Substitutions in a minibinder against the PALS1 PDZ domain

The target is the PDZ domain of human PALS1.

Target sequence: IVRIEKARDIPLGATVRNEMDSVIISRIVKGGAAEKSGLLHEGDEVLEINGIEIRGKDVNEVFDLLSDMHGTLTFVLIPSQ

Starting binder sequence: SNYLEGLFDYLVKSIKKMGGEGAKSIAGLLRELMKAANKKDKKEVARIVSDLKQMLRMFSLKDLKMTKADRKQAIANLDAVLKLMNQ

Predicted structure:
């Protein structure tokens, strides 16, 4: 479990992709909350965010979910390494 | 093709006015997209197009120095690149 602080006006700064039903971190964007935290890495699978199951959601659904969120975001991940 | 070159010119011009690390990330991905398209690597093109579209939506219009129409057109151009790879 990792916790990342996301201000309302700063993007999380992580792109995602689908691999079958899995949602995978695709890129970490410089200047975003994810890069500053150092806790998310390319290739990590996202299982849950703030208790919401992510597996099976498409990229647009994940984007919409994250756009409504701020403050402490709690991620449940499977690390790539 | 001229369409791909037009997309790159459009996005590079818009991104040159961004002063931050986001601009570097977007510019680098555009170069990678051009390389993947030239190699006809459909899977890599699709991945890069998805990342670029997410980044365009992630930043505010003010940060991108784009109008709403500019962002919509950039997204449409990225979709067109992917469509050409599927012909």
């Amino acid at each position: 479990i990792v916790r990342i602080e996301k201000a309302r006006d700063i993007p999380l700064g992580a792109t995602v992709r689908n691999e079958m039903d899995s949602v995978i971190i695709s890129r970490i964007v410089k200047g975003g909350a994810a890069e500053k935290s150092g806790l998310l890495h390319e290739g990590d699978e996202v299982l849950e965010i703030n208790g919401i199951e992510i597996r099976g959601k498409d990229v647009n659904e994940v984007f919409d979910l994250l756009s409504d969120m701020h403050g402490t975001l709690t991620f449940v991940l499977i690390p790539s390494q | 093709s001229n369409y791909l070159e037009g997309l790159f010119d459009y996005l590079v011009k818009s991104i040159k006015k961004m002063g931050g690390e986001g601009a570097k990330s977007i510019a680098g991905l555009l170069r990678e997209l051009m390389k993947a398209a030239n190699k006809k690597d459909k899977k890599e093109v699709a991945r890069i197009v998805s990342d670029l579209k997410q980044m365009l939506r992630m930043f505010s219009l003010k940060d991108l120095k784009m109008t709403k129409a500019d962002r919509k057109q950039a997204i449409a151009n990225l979709d067109a690149v992917l469509k050409l790879m599927n012909q």

Every structure and binding effect described here is computed, not measured.

Trial 1 makes Ser25Trp and Arg47Glu in the starting binder. Ser25 grazes target Val29 and Lys30, while Arg47 hydrogen-bonds to target Ser26 and lies near Arg17 and Arg27. Relative to the template, meaning the best design so far, the pair seems to leave predicted complex formation about the same and is not kept. Trp25 rests against Val29 and Lys30, and Glu47 has no lasting contact, so gains and losses may cancel.

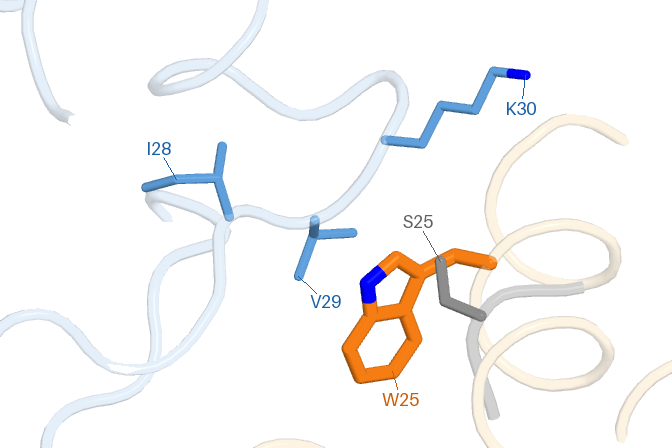
Ser25Trp beside target Ile28, Val29 and Lys30, with the old side chain gray, the new one orange and target residues blue. These views use one predicted model apiece and draw its polar contacts as dashes; the text counts only contacts that most of the models share.

Trial 2 combines Leu29Ala and Arg57Lys. Leu29 lies against target Arg27, and Arg57 touches target Phe63 and hydrogen-bonds to Asn60. The pair appears to boost predicted binding and enters the template. Ala29 only brushes Arg27, Lys57 keeps Phe63 without the hydrogen bond, and binder Gln54 and Met58 now reach Phe63 too. A smaller residue at 29 may let the helices settle closer, though neither substitution is tested alone.

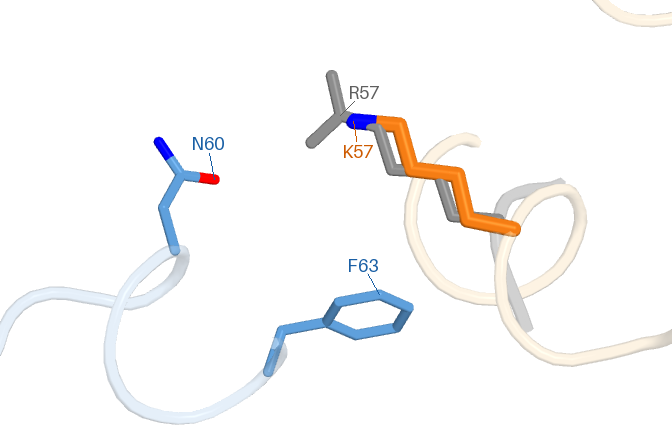
Arg57Lys with target Asn60 and Phe63.

Trial 3 makes Gln54Met and Phe59Glu. Gln54, in helix 3, touches target Thr15, Val59 and Phe63 and hydrogen-bonds to the Val16 backbone. The loop residue Phe59 covers target Pro11 and Val29. This combination tends to worsen modelled binding and is dropped. Met54 keeps the packing but loses the hydrogen bond, and Glu59 scarcely reaches Val29. Either the missing bond or a charge beside a nonpolar patch could be responsible.

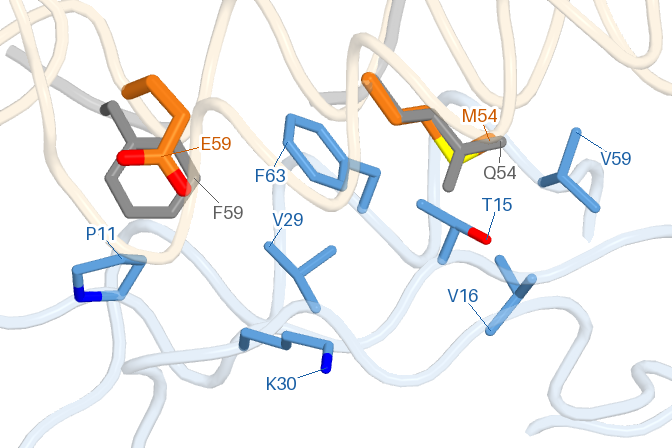
Gln54Met and Phe59Glu among target Pro11, Thr15, Val16, Val29, Val59 and Phe63.

Trial 4 brings Glu21Lys, Ser25Ile and Ala69Glu. In helix 2, Glu21 touches target Lys30 and Gly31, and Ser25 touches target Val29 and hydrogen-bonds to the Lys30 backbone. Ala69 has no stable contact. The set is predicted to be detrimental to binding, so the template stands. Lys21 and Glu69 do not engage the target, while Ile25 meets Val29 and Lys30 without the hydrogen bond. That loss may matter, as may placing a lysine near Lys30.

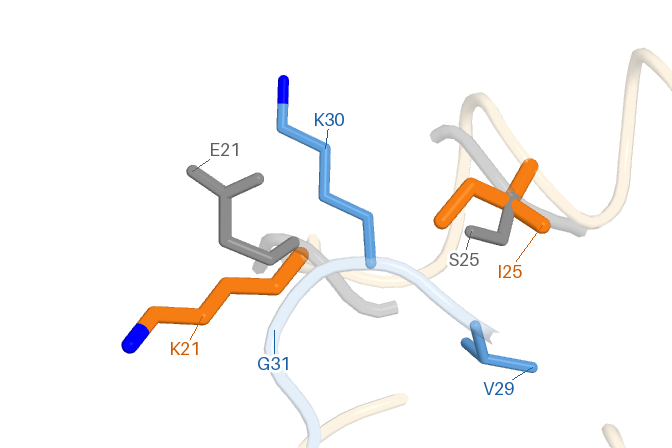
Ser25Ile and Glu21Lys beside target Val29, Lys30 and Gly31.

Trial 5 pairs Asp51Ser with Gln54Phe. Asp51 hydrogen-bonds to target Thr15 and Ser26 and forms a salt bridge with Arg27, while Gln54 holds the target's Val16 backbone. The pair seems to strongly disfavor predicted complex formation and is discarded. The binder can no longer be placed reliably, so its new contacts cannot be read. Serine lacks the charge and phenylalanine the amide, which plausibly undoes the polar anchoring of helix 3.

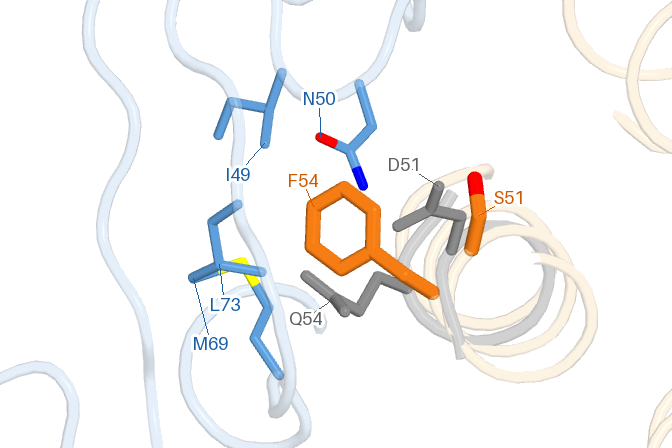
Gln54Phe and Asp51Ser, with the old binder laid onto the new pose and target Ile49, Asn50, Met69 and Leu73 drawn.

Trial 6 makes Leu4Ala, Met55Leu and Lys72Ala. Of the old residues, only Met55 consistently meets the target, at Arg27 and Val29. The set appears to compromise computed binding and is not kept. Leu55 touches target Thr15 and Val29, while binder Gln54 loses target Val59 and binder Met58 loses Val29. Branched leucine may fit less well than flexible methionine, although the alanines could also affect the binder's own fold.

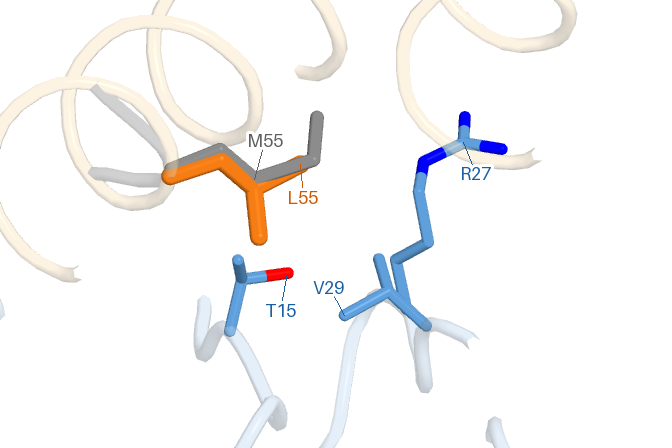
Met55Leu with target Thr15, Arg27 and Val29.

Trial 7 introduces Lys13Ala, Arg47Tyr and Lys57Arg. Lys13 has no regular partner, Arg47 lies against target Arg17 and near Arg27, and Lys57 touches target Phe63. The set is predicted to be beneficial for binding and joins the template. Ala13 stays unengaged, Tyr47 keeps the Arg17 contact, and Arg57 adds a salt bridge to target Asp64. Less repulsion among arginines is a plausible reason. The bridge may help too, but the opposite swap at 57 also accompanied a gain.

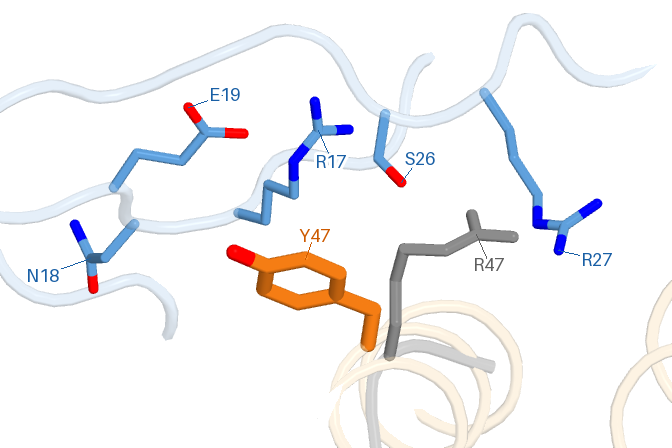
Arg47Tyr near target Arg17, Asn18, Glu19, Ser26 and Arg27.

Trial 8 makes Glu32Asp and Tyr47Asn. Glu32 forms a salt bridge with target Arg27, and Tyr47 leans on target Arg17. This pair tends to improve modelled binding and is carried forward. The shorter Asp32 keeps the bridge, Asn47 hardly meets Arg17, and binder Met55 picks up target Thr15 and Arg27. Trimming these side chains may let helix 3 sit more snugly.

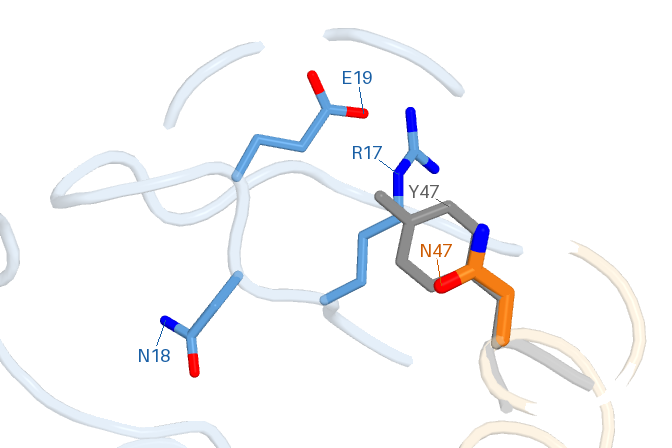
Tyr47Asn beside target Arg17, Asn18 and Glu19.

Trial 9 combines Gln54Tyr and Met58Ser. Gln54 bonds to the target's Val16 backbone, and Met58 spans target Pro11, Gly13, Val29 and Phe63. Relative to the template, the pair seems to greatly disfavor predicted complex formation and is dropped. No dependable arrangement emerges. Tyrosine probably cannot reproduce the amide's bonding geometry, and serine is likely too small and polar to replace methionine.

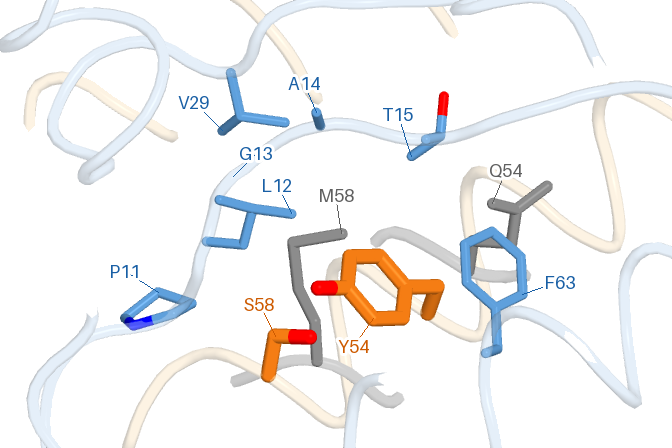
Gln54Tyr and Met58Ser among target Pro11, Gly13, Thr15, Val29 and Phe63.

Trial 10 makes Glu21Thr and Ile48Val. In this template Glu21 lies near the similarly charged target Glu35, and Ile48 just brushes target Arg27. The pair appears to compromise computed binding severely and is rejected. Thr21 touches target Lys30 and Gly31, and Val48 remains marginal. Binder Asp51 loses its packing against target Thr15, and binder Phe59 loses target Pro11. The contacts at the substituted positions do not explain so large a drop.

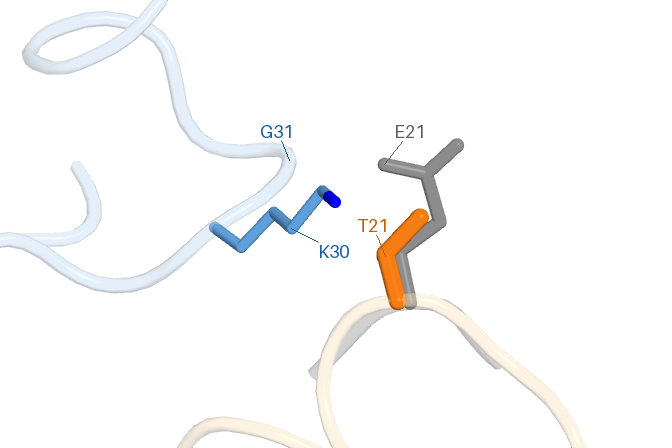
Glu21Thr with target Lys30 and Gly31.

Trial 11 brings Ser14Met, Ala29Ile and Gln54Gly. Ser14 makes no lasting contact, Ala29 now rests on target Arg27, and Gln54 sits among target Thr15, Val16, Val59 and Phe63. The set tends to worsen modelled binding sharply, leaving the template unchanged. The binder's placement becomes uncertain. Glycine removes the hydrogen-bonding side chain and generally destabilizes helices, and the bulk of Ile29 may add to the cost.

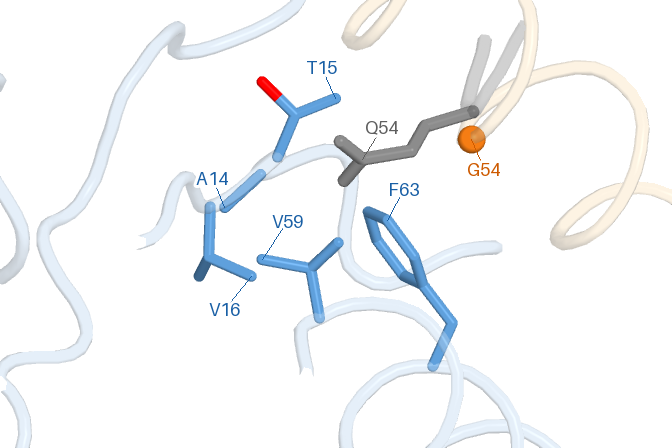
Gln54Gly near target Ala14, Thr15, Val16, Val59 and Phe63.

Trial 12 pairs Glu21Phe with Asp51His. Glu21 neighbors target Glu35, and Asp51 links target Thr15, Ser26 and Arg27. The pair is predicted to be highly detrimental to binding and is not kept. The resulting complex is too uncertain for contacts to be assigned. Histidine is larger than aspartate and normally lacks a negative charge, so it probably partners Arg27 poorly.

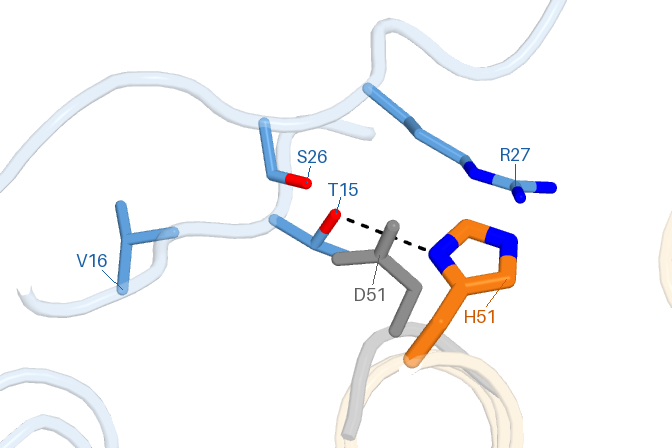
Asp51His with target Thr15, Val16, Ser26 and Arg27.

Trial 13 makes Glu21Ser and Asp51Tyr, replacing the same acids near target Glu35 and Arg27. These seem to strongly disfavor predicted complex formation, and the template stays. Again the binder finds no reliable position. A similar result with either a small or a large residue at 21 points toward the loss of Asp51, though losing Glu21 could itself be costly.

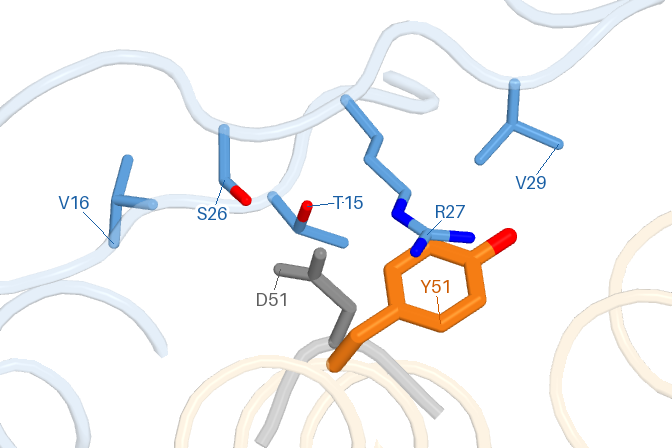
Asp51Tyr beside target Thr15, Val16, Ser26, Arg27 and Val29.

Trial 14 combines Asp51Trp and Met58Val. Asp51 serves the polar cluster around target Arg27, and Met58 the nonpolar surface around target Pro11 and Phe63. The pair appears to compromise computed binding heavily and is discarded. With no trustworthy geometry, the reason rests on chemistry: tryptophan may crowd the polar site, while short, branched valine may lack methionine's reach.

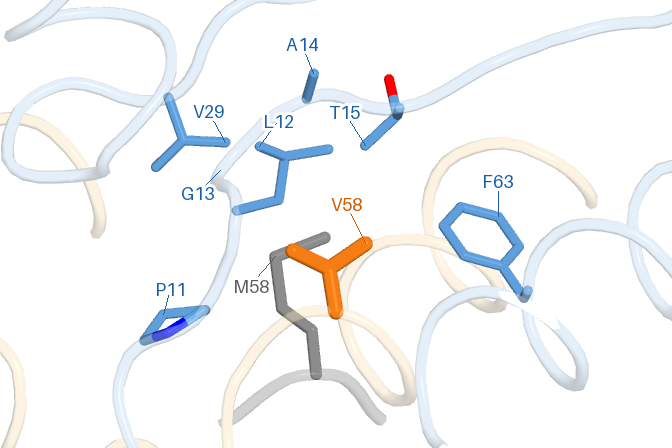
Met58Val among target Pro11, Gly13, Val29 and Phe63.

Trial 15 makes Ser25Ile and Ala29Ile, a turn apart on helix 2. Ser25 touches target Val29 and bonds to the Lys30 backbone, and Ala29 meets target Arg27. Together they tend to worsen modelled binding greatly and are dropped. Ile25 touches Lys30 without the bond, Ile29 keeps Arg27, and binder Met55 loses target Thr15 and Arg27. Side chains branched near the backbone may prop the helices away. Size alone is an unlikely explanation at 25, since tryptophan was tolerated in trial 1.

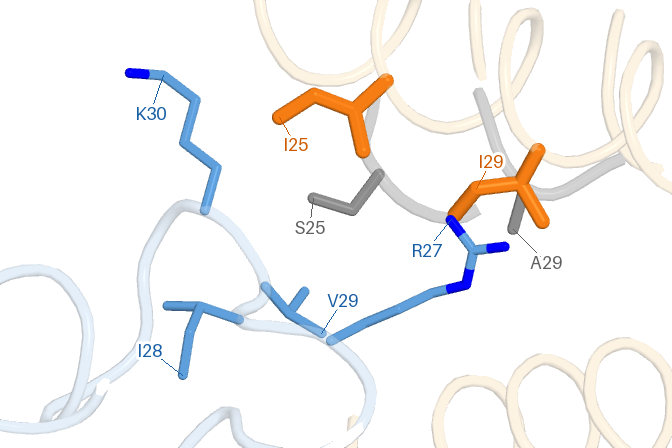
Ser25Ile and Ala29Ile along target Arg27, Ile28, Val29 and Lys30.

Trial 16 makes Gly22Asp and Met58Tyr. Gly22 skims target Val29 and Lys30, and Met58 contacts target Pro11, Gly13, Val29 and Phe63. The pair is predicted to be very detrimental to binding and is rejected. Asp22 finds no steady partner. Tyr58 trades Gly13 and Val29 for target Ala14 and Thr15, hydrogen-bonding to the Ala14 backbone, while binder Gln54 loses Phe63. The rigid ring may disturb the fit despite its new bond, or position 22 may have little room for aspartate.

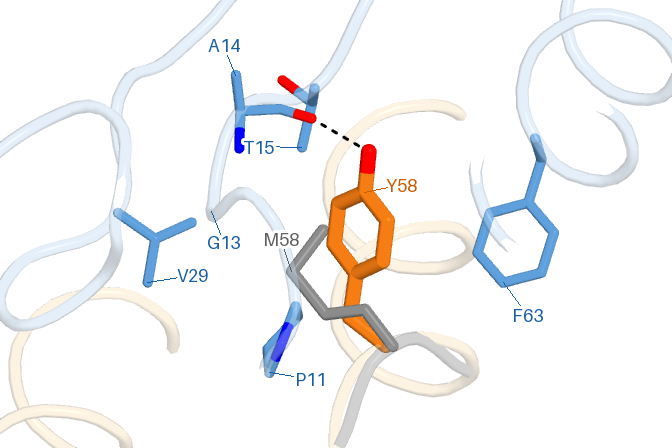
Met58Tyr with target Pro11, Gly13, Ala14, Thr15, Val29 and Phe63.

The best design overall comes from trial 8. It carries Lys13Ala, Leu29Ala, Glu32Asp and Arg47Asn, with position 57 restored to arginine. It is predicted to bind far better than the start, and its interface is modelled with moderate confidence.

Final binder sequence: SNYLEGLFDYLVASIKKMGGEGAKSIAGALRDLMKAANKKDKKEVANIVSDLKQMLRMFSLKDLKMTKADRKQAIANLDAVLKLMNQ

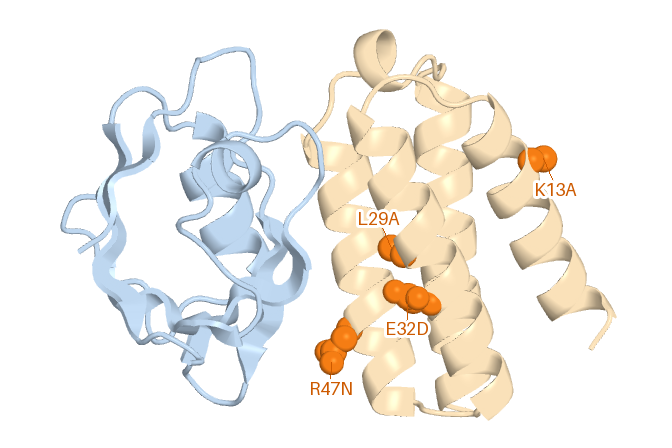
The whole final complex, with the target pale blue, the binder pale orange and side chains that differ from the start as orange spheres.

Because substitutions always came in groups, the preferences of single positions are inferences. The predictions favor a polar core on binder helix 3: aspartate at 51 for target Thr15, Ser26 and Arg27, and glutamine at 54 for the target's Val16 backbone. Beside it, they favor flexible methionines at 55 and 58 and phenylalanine at 59, which together cover target Pro11, Val29 and Phe63. A long basic residue at 57 also lies on Phe63, and arginine there can reach target Asp64.

On helix 2, the predictions favor serine at 25 for the target's Lys30 backbone, with alanine at 29 and an acid at 32 around target Arg27. Keeping binder Glu21 is also favored, though its contacts do not show why. They argue against arginine at 47 beside the target's arginines, isoleucine at 25 or 29, a charge at 59, and any of the tried replacements for Asp51, Gln54 or Met58.